# Fitting an antibody to a bacterial acetyltransferase

Let's begin with an aspartate. It sits in a helix near the N terminus of our target, a bacterial GNAT family acetyltransferase, and a loop of our antibody Fv gathers around it.

Here is the target: MLTRADFLSLNFVAKEDFTGSYKGMRFMLHKEVAEEEKKLKVYVWGEPFCFDATPDDQKLSELFAFSEEGLAQAIDWMNERYVLVHSREESTRD

And here is the starting antibody: VH: QVQLVQSGAEVKKPGASVKVSCKASGYNFTSYAMHWVRQAPGQRPEWMGWISPHLDIQKYSQKFQDRVNLTRDTSASTVFMELINLRFEDTAIYYCIRDDTFDPWGQGTLVTVSS VL: EIVLTQSPLSLPVTLGQPASISCRSSQDLLDEFGNNALNWFQQRPGQSPRRLIYKASNRDSGVPDRFSGSGSGTDFTLRISRVEAEDIGVYYCMQNLELPPTFGQGTRLEIK

Co-folded model of the target and the binder:
């Protein structure tokens, strides 16, 4: 499962998108300003393609508060969506 | 008590590689990520990268991204830093550092690159 | 990259007297949560660095209260109210506002 330790500080996410993979699921964390409020936009999709190469209708996304509490909710959401989006279990190096 | 114990000093020639280990104890290894920082003689400390504790997620300094590789062996509670194509200016003390507080630091590993 | 400039680089002090170390940042270090993303580390001779101060002014657990951090924005100070022999070493500031996190040059504290 994804945990908080798998993610860099929100200070860094505020400056640059944070992308990664978890056992066939890809994800991206993005700071988005919506209605003059800072939000954490989170995307998940199945391998093998990067964000730009994956059609929008193959991605799931959700908005959370741009805060540690919002990130905790986002991690739970990503773990819940894993079964919907992962393409297959791959060999991993852990 | 929390400890990060690094492998011993290395002497290498230009063009070689070095792999430094960092063994963690006293805490749950999968609960904390790891940073790597180096300090060359007379220079300020310099961040090299970060590795997630149990997933294949790394972030690297742009300066080092073509030459550094961070890996781990979870069963051994150990993180590894490999630096390839060594140059004289890579002579430095290399430190592993536990996220997210940048504390504690390993004891440091002196890597000397000389002909 | 954010550049941190420490002064002085060498600081001889008399035991029992105060010491102050300055860290100036090339950019404002106020983060999106209202905190200054500035840390102070101490490296005693022969030892690994140890964090003293985070978020500019918060002391870590076990750090003596003679150490204090202050400042905001681009200008920060580490102060030791009464220097003791165990305080000998090198002090670094570090920013964690953006990647890469960056360090100052270090200030070597010595007893004169």
């Amino acid at each position: 499962m994804l945990t908080r330790a798998d993610f860099l500080s929100l200070n860094f996410v505020a400056k640059e998108d944070f992308t990664g993979s978890y056992k066939g699921m890809r994800f991206m964390l993005h700071k988005e300003v919506a209605e003059e409020e800072k939000k954490l936009k989170v995307y998940v999709w199945g391998e093998p393609f990067c964000f730009d190469a994956t059609p929008d209708d193959q991605k799931l996304s959700e908005l959370f508060a741009f805060s540690e509490e919002g990130l905790a909710q986002a991690i739970d959401w990503m773990n819940e969506r894993y079964v919907l989006v992962h393409s297959r279990e791959e060999s991993t190096r852990d | 008590q929390v400890q990060l114990v690094q492998s011993g000093a290395e002497v290498k020639k230009p063009g070689a590689s070095v792999k430094v280990s960092c063994k963690a104890s006293g805490y749950n290894f999968t609960s904390y990520a790891m940073h790597w920082v180096r300090q060359a003689p007379g220079q300020r400390p310099e961040w090299m990268g970060w590795i997630s504790p149990h997933l294949d997620i790394q972030k690297y300094s742009q300066k080092f991204q073509d030459r550094v590789n961070l890996t781990r062996d979870t069963s051994a509670s150990t993180v590894f830093m490999e630096l390839i194509n060594l140059r004289f200016e890579d002579t430095a003390i290399y430190y592993c550092i536990r996220d997210d507080t940048f504390d504690p630091w390993g004891q440091g590993t002196l890597v000397t690159v000389s002909s | 990259e954010i550049v941190l400039t420490q002064s002085p680089l060498s600081l001889p002090v008399t035991l029992g007297q105060p010491a102050s170390i300055s860290c100036r940042s090339s950019q404002d270090l106020l983060d999106e949560f209202g905190n200054n993303a500035l840390n102070w580390f101490q490296q005693r001779p022969g030892q690994s660095p140890r964090r003293l101060i985070y978020k500019a002014s918060n002391r870590d657990s076990g750090v003596p209260d003679r150490f204090s951090g202050s400042g905001s924005g681009t200008d920060f100070t580490l102060r030791i109210s009464r220097v003791e022999a165990e305080d000998i070493g090198v002090y670094y500031c570090m920013q964690n506002l953006e990647l890469p996190p960056t360090f100052g040059q270090g200030t070597r504290l010595e007893i004169k």

All the structures and binding effects we discuss are computed, and none is measured in a laboratory. Numbering runs sequentially along each chain. Antibody residues carry VH or VL, and the others belong to the target.

At the start, VH Ser52 and VH His54 in CDR-H2 hydrogen-bond to that aspartate, Asp6, while VH Trp50 lies against Asp6, Phe7, Leu8 and Phe18. CDR-L1 and CDR-L3 cover the area around Asn11 and Phe12.

## 1. VL F33Y

By the model's reckoning, the VL F33Y mutant is a far weaker binder than the starting design. This CDR-L1 phenylalanine rests against Leu10 and Phe66. Tyrosine keeps Leu10 but trades Phe66 for Ser67, so perhaps its hydroxyl suits this greasy patch poorly.

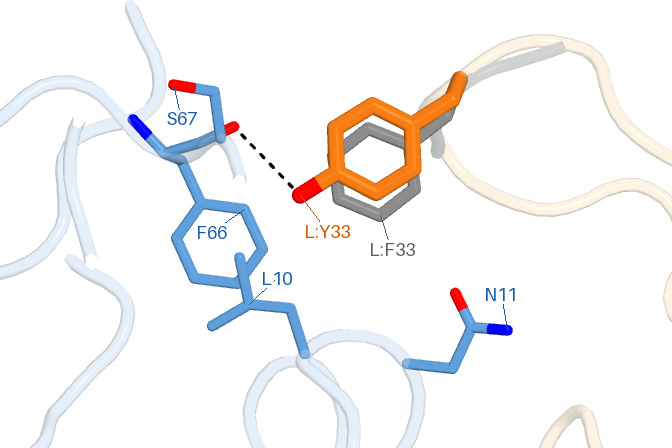
VL F33Y, with the old side chain gray, the new one orange, and target Leu10, Asn11, Phe66 and Ser67 blue. Here and below, any dashes link polar atoms that lie close in one sampled model; a bond that most other predictions lack is treated as absent in the text.

## 2. VH D100Q

The model suggests that VH D100Q leaves affinity about where it was. Neither side chain at this CDR-H3 position settles against the target, which may be why the charge matters little. The starting design remains the current lead.

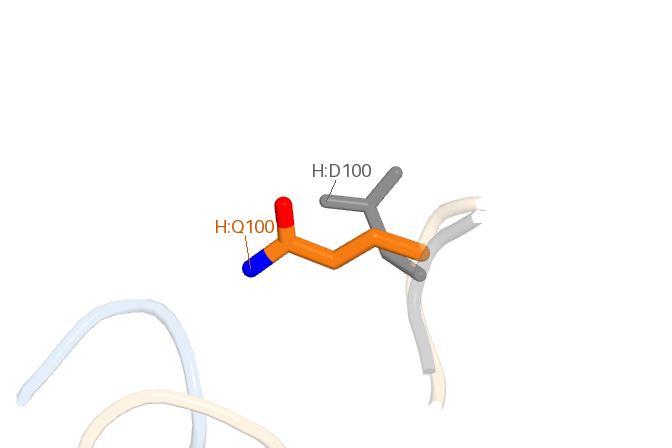
VH D100Q, with no target residue near enough to draw.

## 3. VL L99Q

Following VL L99Q, the antibody is predicted to bind much more weakly. The leucine, in CDR-L3, leans on Phe12, whereas the glutamine mutant cannot be placed reliably. A polar amide is plausibly a poor partner for that ring, but we have no trustworthy contacts to check.

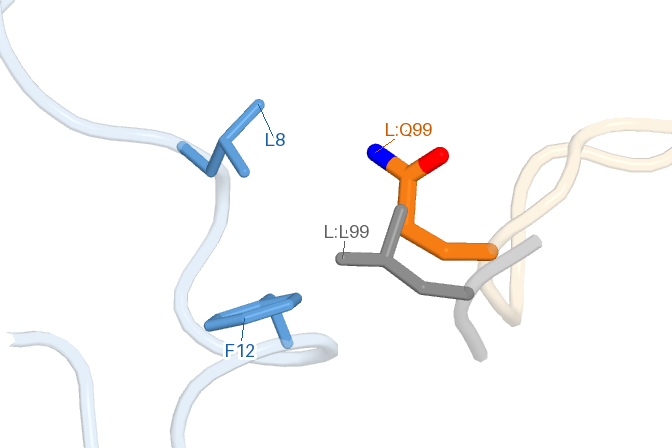
VL L99Q beside target Leu8 and Phe12.

## 4. VH I57P

The VH I57P mutant is computed to be a stronger binder, and it becomes the current lead. Curiously, isoleucine touches Phe27, while proline makes no lasting contact. Nearby, VH Pro53 and VH His54 close in on Asp6, the latter adding a hydrogen bond through its backbone, although contacts with Met1 and Tyr22 go. Proline may be reshaping CDR-H2 around the aspartate.

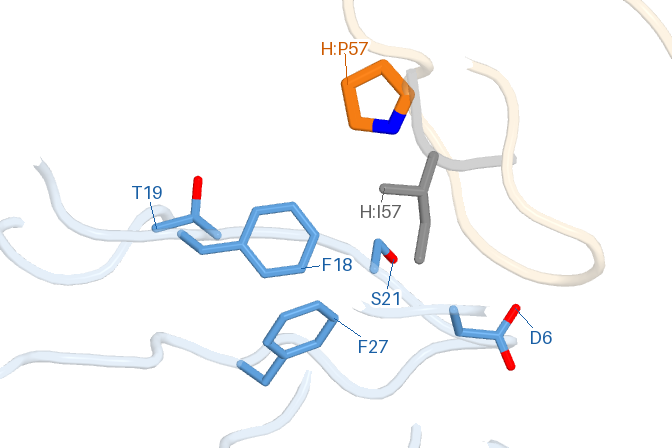
VH I57P with target Asp6, Phe18, Thr19, Ser21 and Phe27.

## 5. VL N96D

By the model's reckoning, VL N96D makes a stronger binder than the current lead, and we carry it forward. Both residues bond to Asn11 through the CDR-L3 backbone, and VL Glu32 loses touch with Ala14, so the contacts don't explain the gain. Extra negative charge might suit a site bearing several lysines.

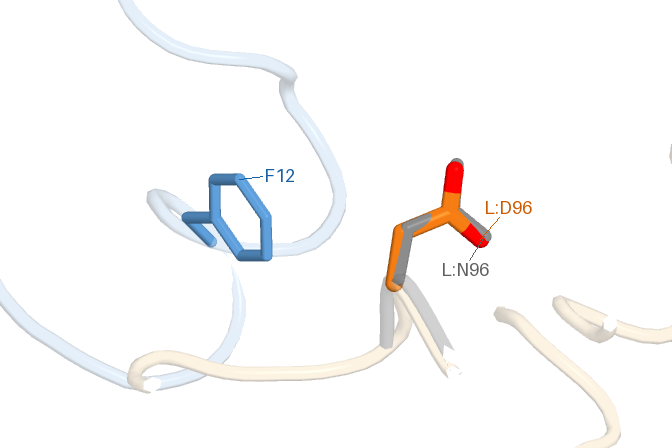
VL N96D next to target Phe12.

## 6. VL L97K and VL L99I

The model suggests that VL L97K with VL L99I leaves affinity lower than before. VL Leu97 lies along Lys15, but its replacement only grazes Asn11 and Phe12, possibly repelled by the like charge. VL Ile99 keeps Phe12 and adds Leu8, while VL Asp96 loses its bond to Asn11. We can't assign the loss to either substitution.

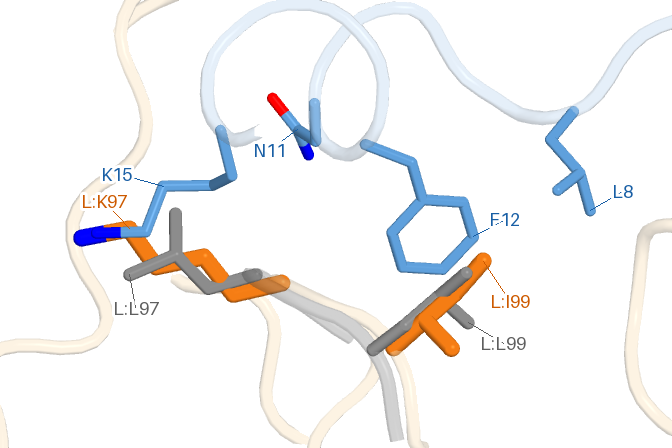
VL L97K and VL L99I among target Leu8, Asn11, Phe12 and Lys15.

## 7. VL F33Y

Following VL F33Y, now made in the updated lead, the antibody is expected to bind more weakly. This time tyrosine retains both Leu10 and Phe66 and adds Ser67. Losing Phe66 therefore can't be the whole story, and the cost of partly burying a hydroxyl could fit both results.

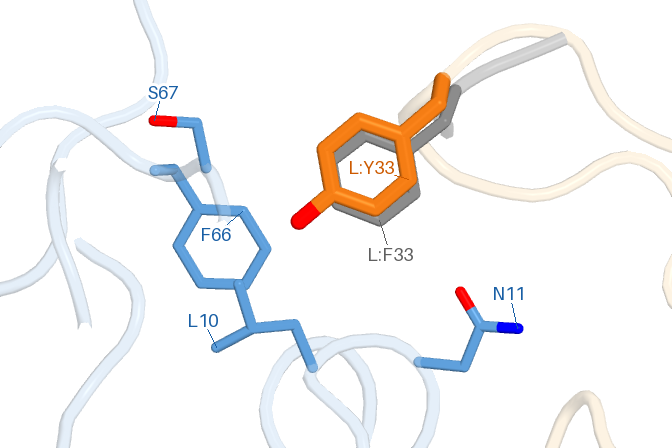
VL F33Y facing target Leu10, Asn11, Phe66 and Ser67.

## 8. VL E32D

The VL E32D mutant is little different from the current lead in predicted binding. The shorter acid in CDR-L1 stops resting against Lys31 but preserves the salt bridges to Lys31 and Lys38. Charge seems to count for more than reach, and the lead is unchanged.

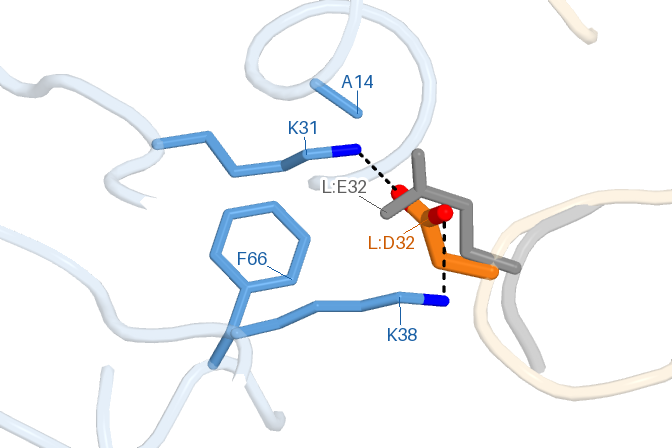
VL E32D with target Ala14, Lys31, Lys38 and Phe66.

## 9. VH S52H

By the model's reckoning, the VH S52H mutant binds far more weakly than the current lead. Serine sits snugly against Asp6 and hydrogen-bonds to it. Histidine merely brushes Ala5 and Asp6, and VH Trp50 loses Asp6 too. The ring is probably too bulky for this space.

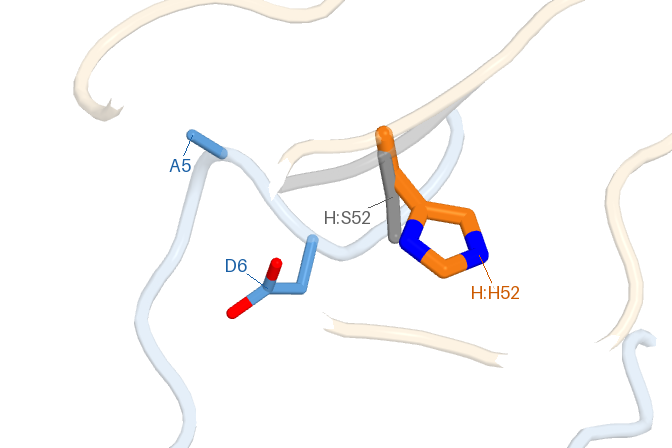
VH S52H beside target Ala5 and Asp6.

## 10. VL F33G and VL L99N

The model suggests that VL F33G with VL L99N leaves affinity far lower. Glycine, having no side chain, gives up Leu10 and Phe66, and VL Asp31 loses its bond to Asn11. Asparagine still meets Phe12, as leucine does. Both substitutions remove hydrophobic surface, so either could be responsible.

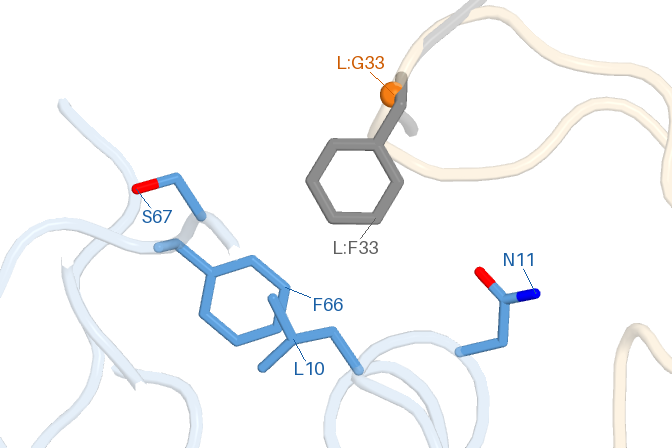
VL F33G near target Leu10, Asn11, Phe66 and Ser67.

## 11. VH L55Y and VL F33L

Following VH L55Y and VL F33L, modelled binding is much weaker. VH Leu55 nestles among Leu2, Asp6, Phe18 and Phe27. Tyrosine meets only Asp6 and Tyr22, and neighbouring VH Asp56 loses its backbone bond to Ser21. Meanwhile VL Leu33 lets go of Leu10 and scarcely reaches Phe66. Both patches suffer, and we can't separate their effects.

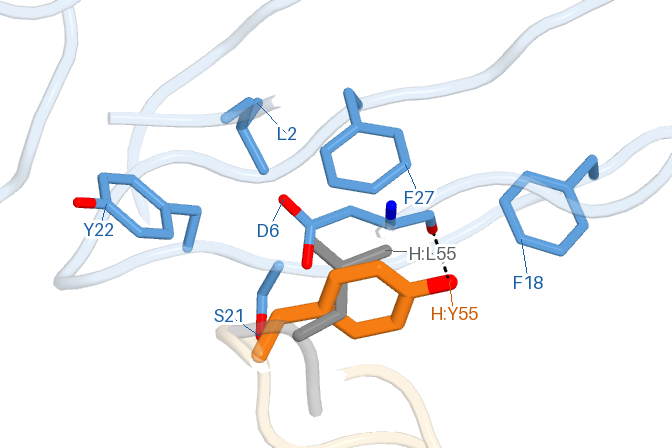
VH L55Y among target Leu2, Asp6, Phe18, Ser21, Tyr22 and Phe27.

## 12. VH P53Y and VL F33M

The mutant with VH P53Y and VL F33M is predicted to be a far weaker binder than the current lead. Proline fits against Ala5 and Asp6, whereas tyrosine only skims Asp6, and VH Ser52 loses its hydrogen bond. Methionine holds Phe66 but not Leu10. Crowding in VH, a poorer fit in VL, or both could be at work.

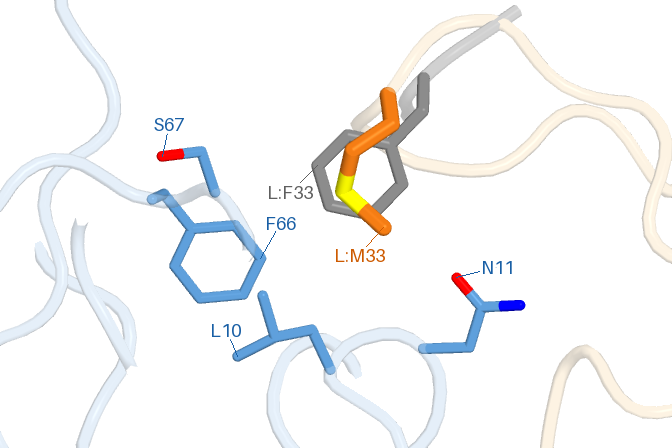
VL F33M with target Leu10, Asn11, Phe66 and Ser67.

## 13. VH S52I

By the model's reckoning, VH S52I gives a much weaker binder. Isoleucine still touches Asp6, but its side chain cannot hydrogen-bond, and VH Trp50 comes away from Asp6, Phe7 and Phe18. Taken with histidine, this suggests that the position needs something small and polar.

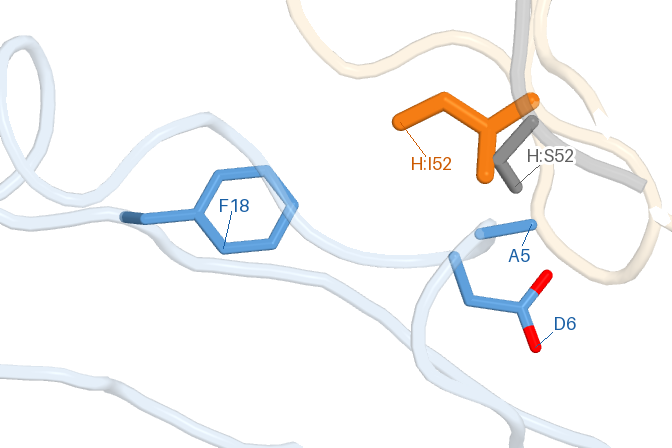
VH S52I beside target Ala5, Asp6 and Phe18.

## 14. VH P57T and VL E32D

The model suggests that VH P57T with VL E32D leaves affinity higher than before, and both join the current lead. Where proline has no steady partner, threonine hydrogen-bonds to the backbone of Ser21. VH Asp56 also settles against Ser21 and bonds to the Lys23 backbone, though VH Leu55 leaves Leu2 and Phe18. VL Asp32 keeps the salt bridges. Since VL E32D alone makes little difference, threonine is the likelier source of the gain.

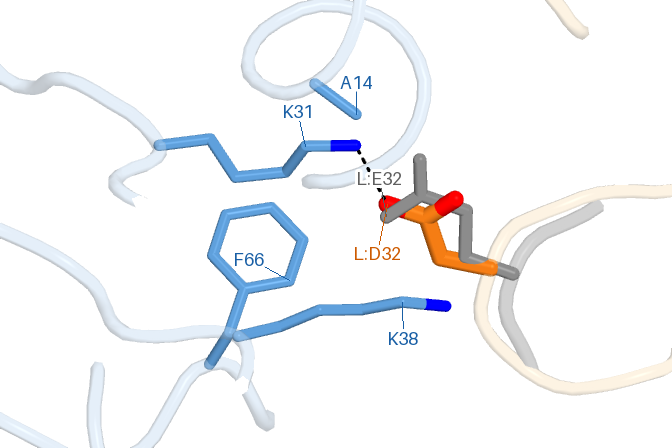
VL E32D facing target Ala14, Lys31, Lys38 and Phe66.

## 15. VH D56G

Following VH D56G, the antibody is predicted to bind more weakly. The aspartate ties CDR-H2 to Ser21 and Lys23, and glycine holds neither. VH Pro53 also slips off Ala5 and Asp6, and new contacts with Met1, Glu16 and Tyr22 apparently don't compensate. Glycine may leave the loop too flexible.

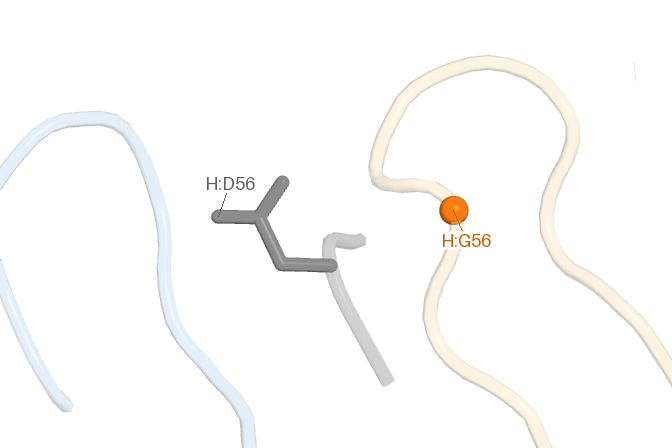
VH D56G, with the old binder laid onto the new pose and no target residue near enough to draw.

## 16. VH L55Y and VL D32L

The mutant with VH L55Y and VL D32L is computed to be a far weaker binder than the current lead. Tyrosine exchanges Asp6 and Phe27 for Ser21 and Tyr22, while the bonds from VH Ser52 to Asp6 and VH Asp56 to Ser21 disappear. VL Leu32 touches Ala14, Lys38 and Phe66 but cannot form the salt bridges. Either substitution might account for the drop.

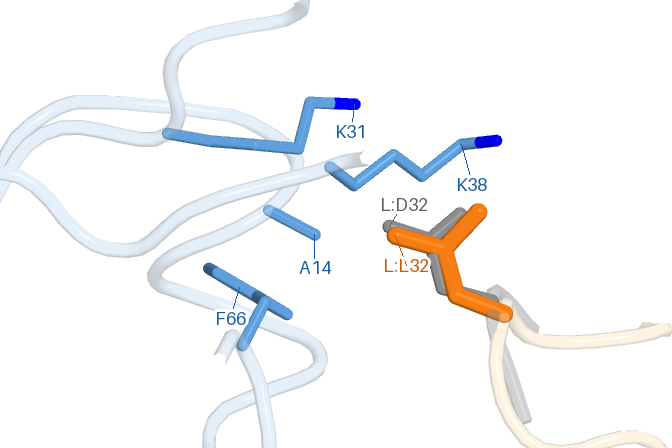
VL D32L among target Ala14, Lys31, Lys38 and Phe66.

## What this target wants

The best design is mutant 14, predicted to bind far more strongly than the start, with a confidently modelled interface. Its net substitutions are VH I57T, VL E32D and VL N96D.

Here is its sequence: VH: QVQLVQSGAEVKKPGASVKVSCKASGYNFTSYAMHWVRQAPGQRPEWMGWISPHLDTQKYSQKFQDRVNLTRDTSASTVFMELINLRFEDTAIYYCIRDDTFDPWGQGTLVTVSS VL: EIVLTQSPLSLPVTLGQPASISCRSSQDLLDDFGNNALNWFQQRPGQSPRRLIYKASNRDSGVPDRFSGSGSGTDFTLRISRVEAEDIGVYYCMQDLELPPTFGQGTRLEIK

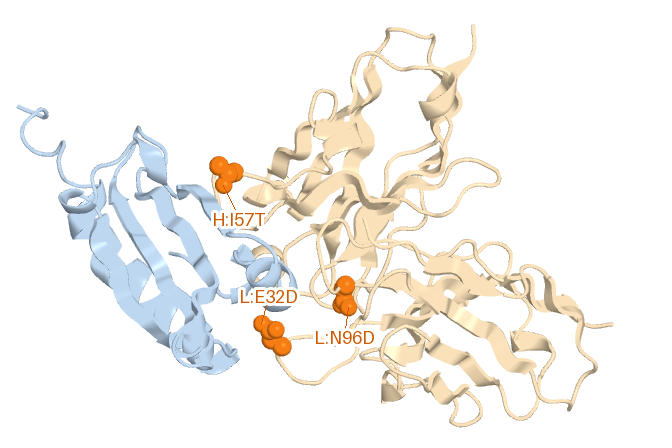
The final complex, with the target pale blue, the antibody pale orange and the side chains that differ from the start as orange spheres.

So what should we take home? The predictions favor a close fit around Asp6, with a small hydrogen-bonding serine at VH 52, supported by VH Trp50, VH Pro53 and VH His54. Along the target backbone at Ser21 and Lys23, they favor polar partners: aspartate at VH 56 and threonine at VH 57.

In VL, they favor phenylalanine at 33 against Leu10 and Phe66, leucine at 99 against Phe12, aspartate at 96, and either acid at 32 facing Lys31 and Lys38.

They argue against bulk at VH 52, glycine at VH 56, tyrosine at VL 33 and glutamine at VL 99. Tyrosine at VH 53 or VH 55, lysine at VL 97, leucine at VL 32 and non-aromatic residues at VL 33 also look unfavorable, but hold those warnings more loosely, since they come only from paired substitutions.